# Shaping a minibinder for the exodeoxyribonuclease V alpha chain

How does a helical protein grip a patch of strands and loops where greasy and aromatic side chains sit among charges of both signs? Covering nonpolar surface releases water, but burying an unpartnered charge is costly. This is the problem posed by our target, the exodeoxyribonuclease V alpha chain from Bacillaceae, possibly just one domain of it.

Target sequence: MRRKKAGGWLLQEQQILALDGRTFIKGVCLAVIFHNEETLYTVVRVRVEETNEAPVEEEVVVTGYFPRLNEGDVYIFYGQFRQHPRFGRQYAASQFRKQLPNTKEGVIHYLSSGLFKGIGKKTAAAIVETLGENAIAAILRDPKALERVPKLTKKKGEAAVRCASRPRRA

Starting minibinder, 68 residues: NKKKQKKLVKKQFKEAIKIFKKRDVDPELVRELEEALEKFDENEDVDEGMDAFEMFLIEFDKELRKKQ

Predicted complex (target, then binder):
């Protein structure tokens, strides 16, 4: 229960991100430049929010082997920069994690955004009102938790599970 | 296995060409990618082929951003 509403939590998160000594880049996926569904080879452009690499550009190209990432979502990539004589540098990531929101408003935005269009803000709000700010974790733990949400159709429940189940790790 | 690596690189080029044609990408950019694939078929250098492919993707992303 050491949850800080703002600045303290962010400082704690930065320490956790570098806990094992790996270099990392945390940022917003701005664009999926290329993704091969067969090989999982992926190239994305990322707006950097946090990193233990310095100096770093505001936007970087990240490469690696991942499931399809979602534009607008926040990811933490672990890897190393690779310098190319002509193209500058790209971040070659061996692993990634998805940053999940920890506020009710953040969870509502998460569930009602992205590629899965079966959920609007009203539906997301109903889910969060029932399951709380940990709704994403609750859905992943037991999708039947959605049965407690009033007036949630089966189709929208299935969409919510897809939203919560978007790839989090490689 | 160099034969498998070459097939994989070729698959990357072909998949990109397919995707970019569907996205209503500038035909000149698609042609440049097709020419890079032809050079890869002649050259058969896997590392050079992947470098050229990544360069194209990065340049393609930059060109799309310039449109606004």
């Amino acid at each position: 229960m050491r949850r800080k509403k703002a600045g303290g939590w962010l400082l704690q998160e930065q320490q956790i991100l570098a806990l094992d000594g790996r270099t990392f880049i945390k940022g917003v996926c701005l664009a999926v430049i290329f993704h091969n569904e067969e090989t999982l080879y992926t190239v994305v452009r990322v707006r950097v929010e946090e990193t233990n690499e310095a100096p770093v550009e505001e936007e970087v190209v990240v490469t690696g082997y991942f499931p399809r990432l979602n534009e607008g979502d926040v990811y933490i990539f672990y890897g190393q920069f690779r310098q190319h004589p002509r193209f500058g540098r790209q971040y070659a990531a061996s692993q990634f994690r998805k940053q999940l929101p920890n506020t009710k408003e953040g969870v509502i935005h998460y569930l009602s955004s992205g590629l899965f269009k079966g959920i609007g803000k009203k539906t997301a709000a109903a889910i969060v009102e029932t399951l709380g700010e940990n709704a994403i974790a609750a859905i992943l733990r037991d999708p039947k938790a959605l049965e407690r949400v009033p007036k949630l159709t089966k189709k929208k429940g299935e969409a919510a599970v897809r939203c919560a189940s978007r790839p989090r790790r490689a | 296995n160099k034969k498998k690596q070459k097939k994989l690189v070729k698959k990357q080029f072909k998949e990109a060409i397919k995707i970019f044609k569907k996205r209503d990408v500038d035909p000149e950019l698609v042609r440049e990618l097709e020419e890079a694939l032809e050079k890869f078929d002649e050259n058969e250098d896997v590392d050079e082929g992947m470098d050229a492919f990544e360069m194209f993707l990065i340049e393609f992303d930059k060109e799309l951003r310039k449109k606004q």

All structures and binding outcomes here are computed predictions, not measurements. The starting design has no reliably modeled placement on the target. It serves as the first reference, meaning the best design so far, from which each mutant is made. Mutations always refer to the binder.

## Met55 to Glu

Compared with the reference, does Met55 to Glu improve predicted binding? Yes, it improves, and this mutant becomes the reference. The binder now settles into a defined pose, with Glu55 on helix 3 lying against the target's His84, Arg86 and Phe87. Its salt bridge to Arg86, impossible for methionine, plausibly anchors the helix.

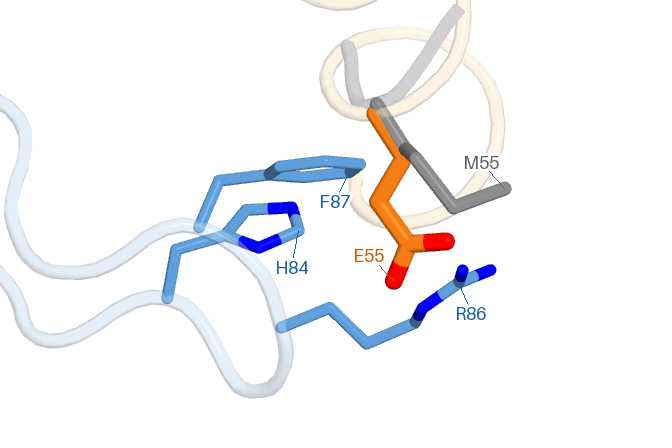
Met55 to Glu beside target His84, Arg86 and Phe87, with the old side chain gray, the new one orange and target residues blue. Dashes in these pictures mark polar contacts in a single prediction; the text goes by what most predictions agree on, which may be fewer bonds.

## Lys11 to Val, Lys62 to Ala

Would this pair bind more weakly or more strongly? More weakly, the prediction says, and the pose becomes uncertain. In the reference, Lys11 on helix 1 touches the target's Thr39 and pairs with its Glu38, while Lys62 only grazes target Phe87. The lost charge pair is the likelier cause, though the mutations are not separated.

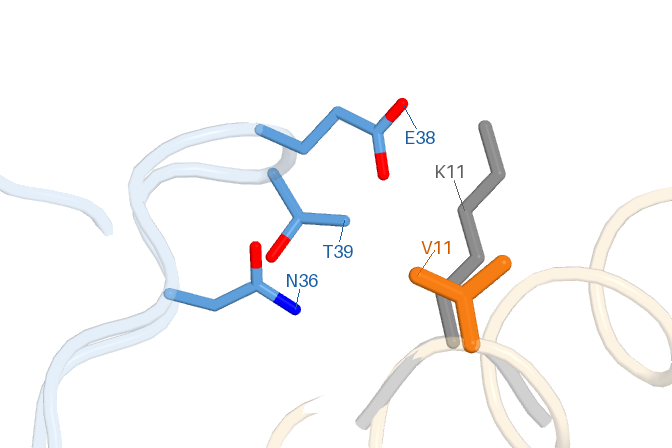
Lys11 to Val near target Asn36, Glu38 and Thr39.

## Gln12 to Ser, Glu55 to Val

Do these mutations strengthen binding? No, predicted binding weakens, and no dependable pose remains. Gln12 on helix 1 hydrogen-bonds to the target's Asn36 and Thr39, a reach serine may lack. Valine cannot replace Glu55's salt bridge to target Arg86. Either loss could matter.

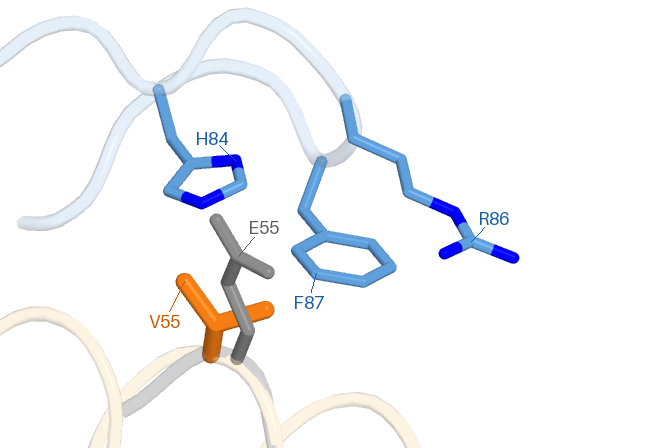
Glu55 to Val beside target His84, Arg86 and Phe87.

## Glu55 to Ile, Asp61 to Phe

Does this pair make a better or a worse binder? A far worse one in the model, with no settled placement. Both helix 3 acids have target partners, Glu55 with Arg86 and Asp61 with Arg45, and hydrophobic replacements can maintain neither salt bridge.

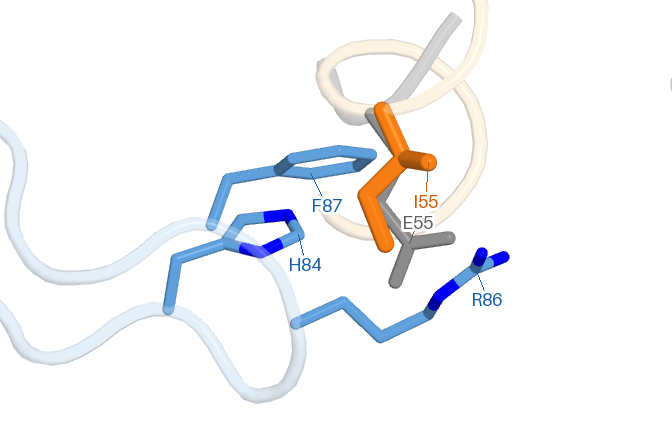
Glu55 to Ile, laid onto the earlier design's pose, near target His84, Arg86 and Phe87.

## Asp61 to Glu, Arg65 to Ser

Is binding improved over the reference? No, it is predicted to decline, and the pose is unresolved. Asp61 touches the target's Ile33 and pairs with Arg45; glutamate keeps that charge but lengthens the reach. Arg65, also on helix 3, lies near the like-charged Arg45 but pairs with target Glu59. Serine removes the repulsion and the attraction together.

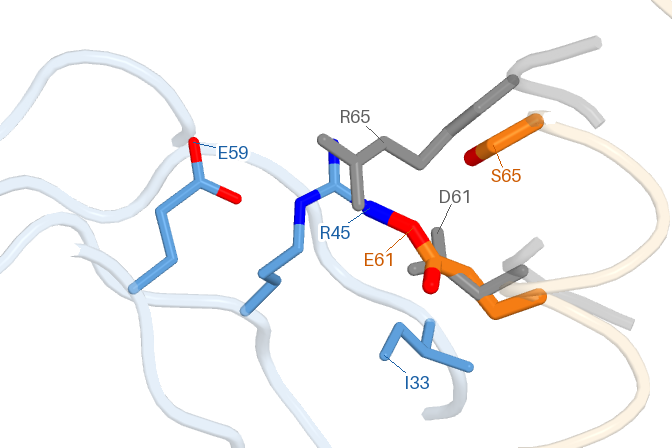
Asp61 to Glu and Arg65 to Ser near target Ile33, Arg45 and Glu59.

## Ala16 to Ser

Would adding a hydroxyl here weaken or strengthen binding? It is predicted to weaken it greatly, leaving no trustworthy pose. Ala16 on helix 1 rests against the target's Phe34. Serine is more polar and less favorable in helices, so this position probably prefers a small nonpolar group.

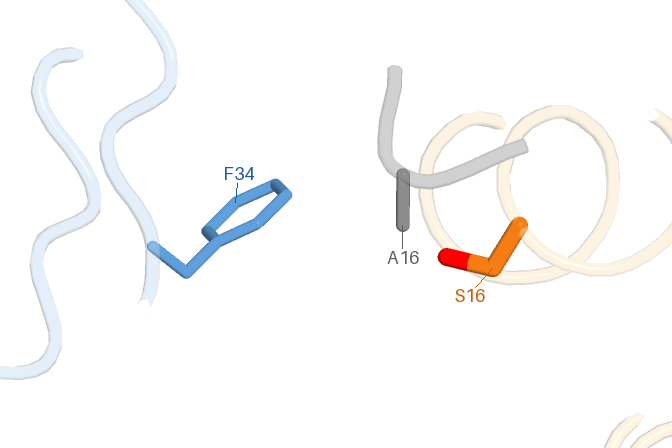
Ala16 to Ser beside target Phe34.

## Glu55 to Ile, Glu59 to Lys

Does this combination strengthen binding? No, computed binding gets weaker, again without a clear pose. The binder's Glu59 only brushes target Phe87, but lysine puts a positive charge near a loop that already carries Arg86. Isoleucine also gives up Glu55's salt bridge to that arginine.

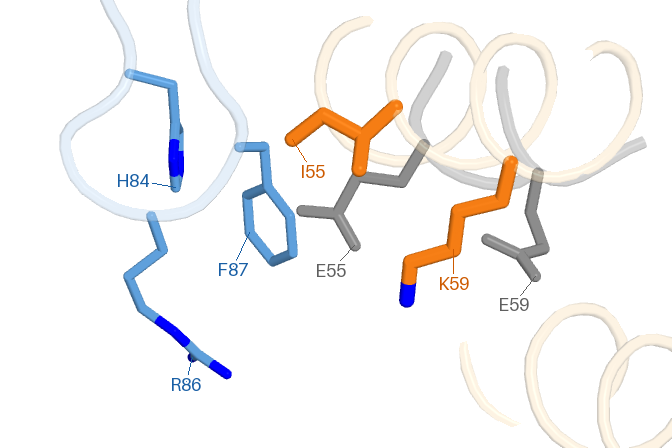
Glu55 to Ile and Glu59 to Lys near target His84, Arg86 and Phe87.

## Glu15 to Gln, Glu54 to Leu

Is the result a better or a worse binder? A far better one by prediction, and it becomes the reference. On helix 3, Glu54 hydrogen-bonds to the target's Tyr41 and pairs with Arg82. Leu54 trades these for packing against Val43, Thr63 and Phe87, still touching Gln90.

On helix 1, Gln15 gives up Glu15's contacts with target Phe34 and Asn36, while the binder's Gln12 gains Phe34. Covering nonpolar surface with leucine is a plausible explanation, although both mutations share the result.

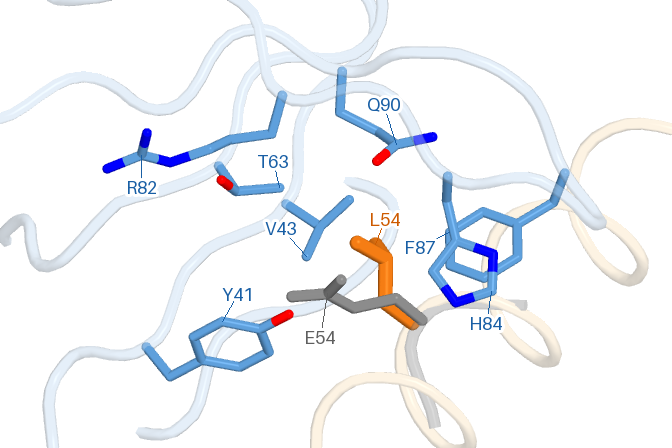
Glu54 to Leu among target Tyr41, Val43, Thr63, Arg82, Phe87 and Gln90.

## Leu8 to Met, Arg65 to Tyr

Does binding improve on the reference? No, it declines in the model. Leu8 on helix 1 touches the target's Glu38 and Thr39, whereas methionine keeps only Thr39. Tyr65 still leans on target Arg45 but loses the salt bridge to Glu59. New contacts from the binder's Lys11 apparently do not compensate.

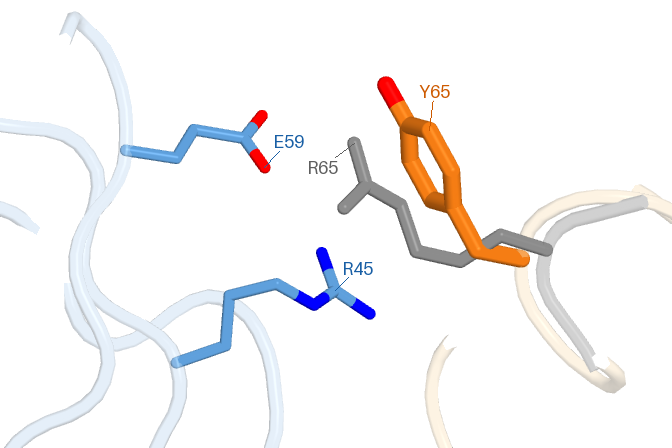
Arg65 to Tyr beside target Arg45 and Glu59.

## Glu55 to Leu, Phe60 to Asp

Would this mutant bind more weakly or more strongly? Much more weakly, by prediction. Leu55 lies against the target's His84 and Phe87, but the Arg86 salt bridge is gone. Phe60's light touch on target Ile33 disappears with aspartate, as does the binder's Leu57 contact there. Losing the aromatic ring might also loosen the binder's own fold.

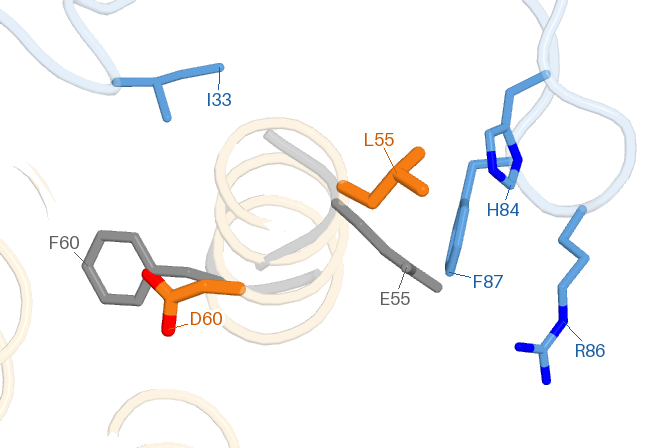
Glu55 to Leu and Phe60 to Asp near target Ile33, His84, Arg86 and Phe87.

## Lys11 to Arg, Glu63 to Ala

Do these mutations strengthen binding? Yes, predicted binding strengthens, and both carry forward into the new reference. Arg11 keeps lysine's salt bridge to the target's Glu38 and adds packing against it. Position 63 on helix 3 has no lasting target contact either way. Elsewhere, the binder's Phe20 reaches target Phe34 and its Ile58 reaches Val61, suggesting a snugger overall fit.

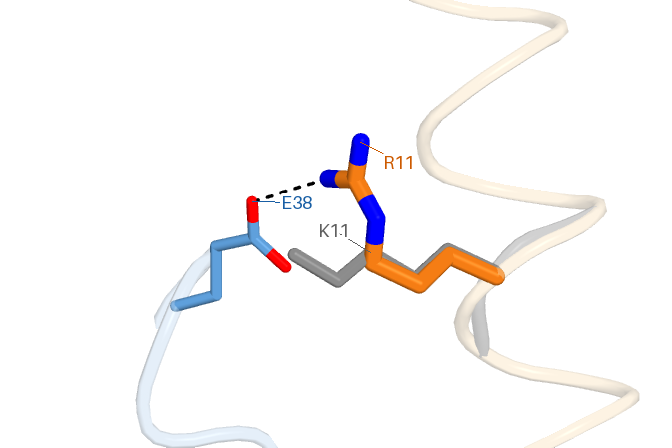
Lys11 to Arg beside target Glu38.

## Arg11 to Leu, Gln12 to Ile

Does this pair give a better or a worse binder? A much worse one, as modeled. Leu11 merely skims the target's Glu38, with no salt bridge. Ile12 meets target Phe34 and Tyr41 but cannot make glutamine's hydrogen bond to Asn36. This part of the site seems to need polar partners.

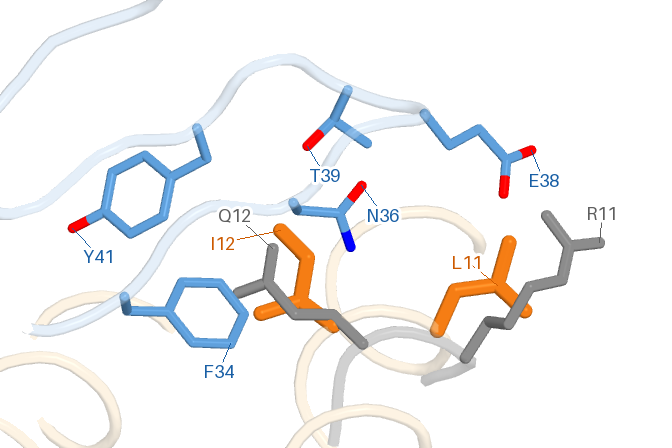
Arg11 to Leu and Gln12 to Ile near target Phe34, Asn36, Glu38, Thr39 and Tyr41.

## Leu8 to Phe, Ala16 to Val

Is binding improved relative to the reference? No, it is predicted to fall sharply. Phe8 meets the target's Asn36 instead of Glu38 and Thr39, and Val16 loses alanine's slight contact with Phe34. The binder's Arg11 salt bridge and Gln12 hydrogen bond vanish too, suggesting that the added bulk displaces helix 1.

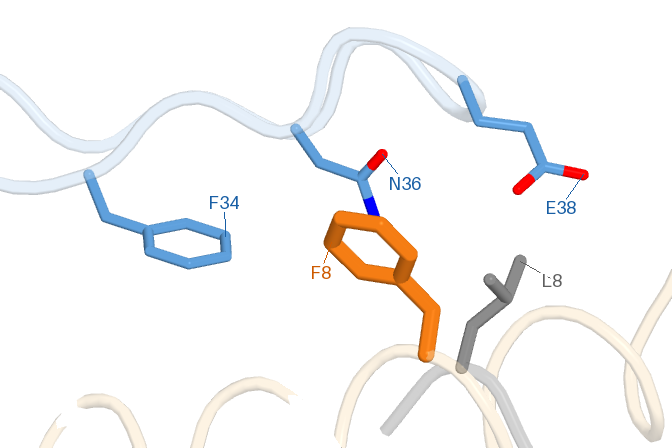
Leu8 to Phe near target Phe34, Asn36 and Glu38, with the old binder laid onto the new pose.

## Leu54 to Ile

Would this isomer bind more weakly or more strongly? Far more weakly, the model predicts. Leucine nestles among the target's Val43, Thr63, Phe87 and Gln90, while isoleucine only grazes Tyr41, Thr63 and Gln90. Helix 1 contacts rearrange as well. Isoleucine branches nearer the backbone, so shape probably matters here as well as hydrophobicity.

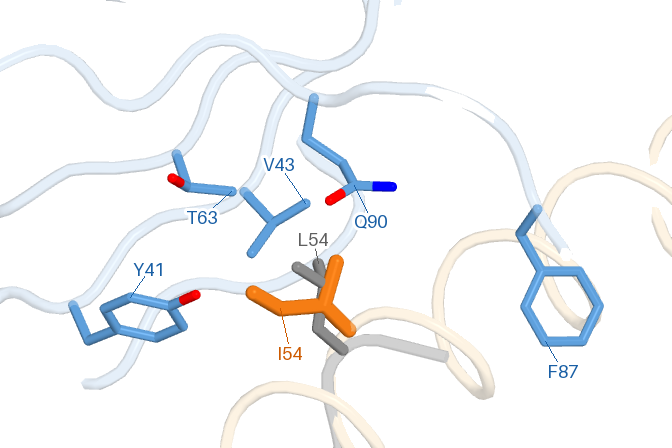
Leu54 to Ile among target Tyr41, Val43, Thr63, Phe87 and Gln90.

## Phe53 to Met, Ile58 to Thr

Do these helix 3 mutations strengthen binding? No, computed binding is much weaker. Phe53 spans the target's Phe34 and Tyr41, but methionine retains only Tyr41. Ile58 covers target Val61, Phe87 and Gln90, whereas the smaller, polar threonine scarcely reaches Val61. Both changes thin the nonpolar center of the interface.

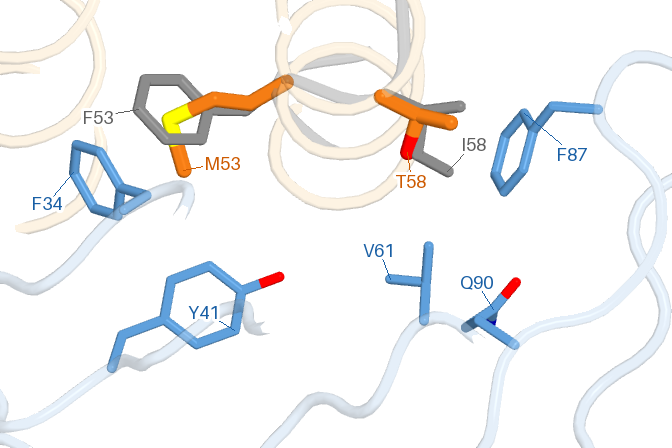
Phe53 to Met and Ile58 to Thr near target Phe34, Tyr41, Val61, Phe87 and Gln90.

## Arg11 to Tyr, Leu57 to Phe

Do these aromatics make a better or a worse binder? A far worse one by prediction, with no credible pose. Leu57 on helix 3 fits against the target's Ile33, Phe34 and Val43, where a ring may be too bulky. Tyrosine also removes the positive charge facing target Glu38.

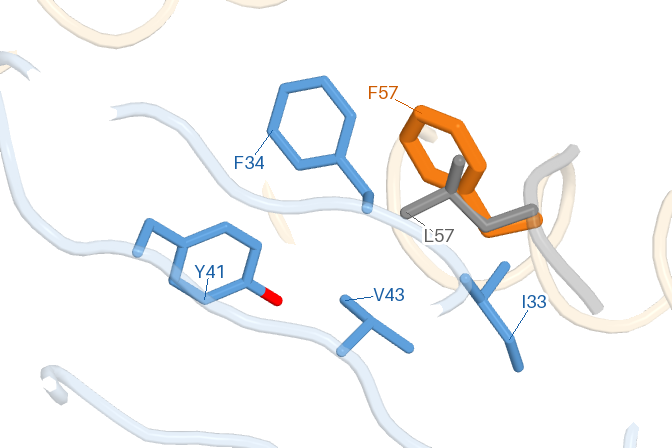
Leu57 to Phe near target Ile33, Phe34, Tyr41 and Val43.

## What this target wants

The best design carries Lys11 to Arg, Glu15 to Gln, Glu54 to Leu, Met55 to Glu and Glu63 to Ala. It has a confidently modeled interface and is predicted to bind far better than the start.

Final sequence: NKKKQKKLVKRQFKQAIKIFKKRDVDPELVRELEEALEKFDENEDVDEGMDAFLEFLIEFDKALRKKQ

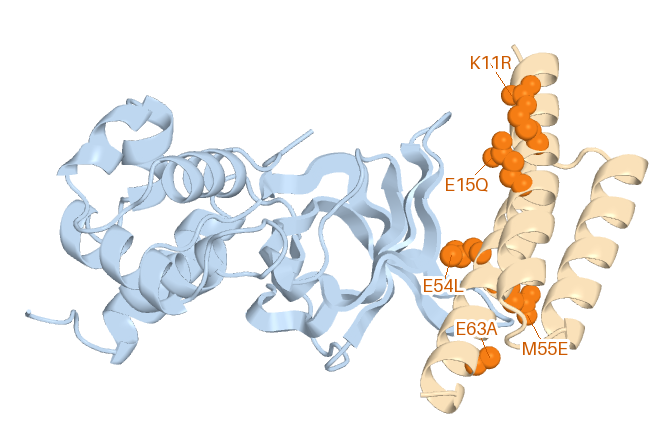
The final complex, with the target pale blue, the binder pale orange and side chains that differ from the start as orange spheres.

The predictions favor a closely fitted nonpolar center on helix 3. The binder's Phe53, Leu54, Leu57 and Ile58 cover the target's Ile33, Phe34, Tyr41, Val43, Val61, Thr63 and Phe87. On helix 1, Phe20 adds packing against target Phe34, Leu8 rests on the Glu38 loop, and position 16 does best as alanine.

Around that center, they favor matched polar partners. The binder's acids Asp51, Glu55 and Asp61 face the target's Arg82, Arg86 and Arg45, respectively. Its Arg11 and Arg65 face target Glu38 and Glu59, and its Gln12 hydrogen-bonds to Asn36.

They disfavor isoleucine at 54 and serine at 16, each tested alone. Paired mutations argue, less decisively, against replacing the charged rim with hydrophobic residues, shrinking the central side chains, or adding bulk at 8, 16 or 57.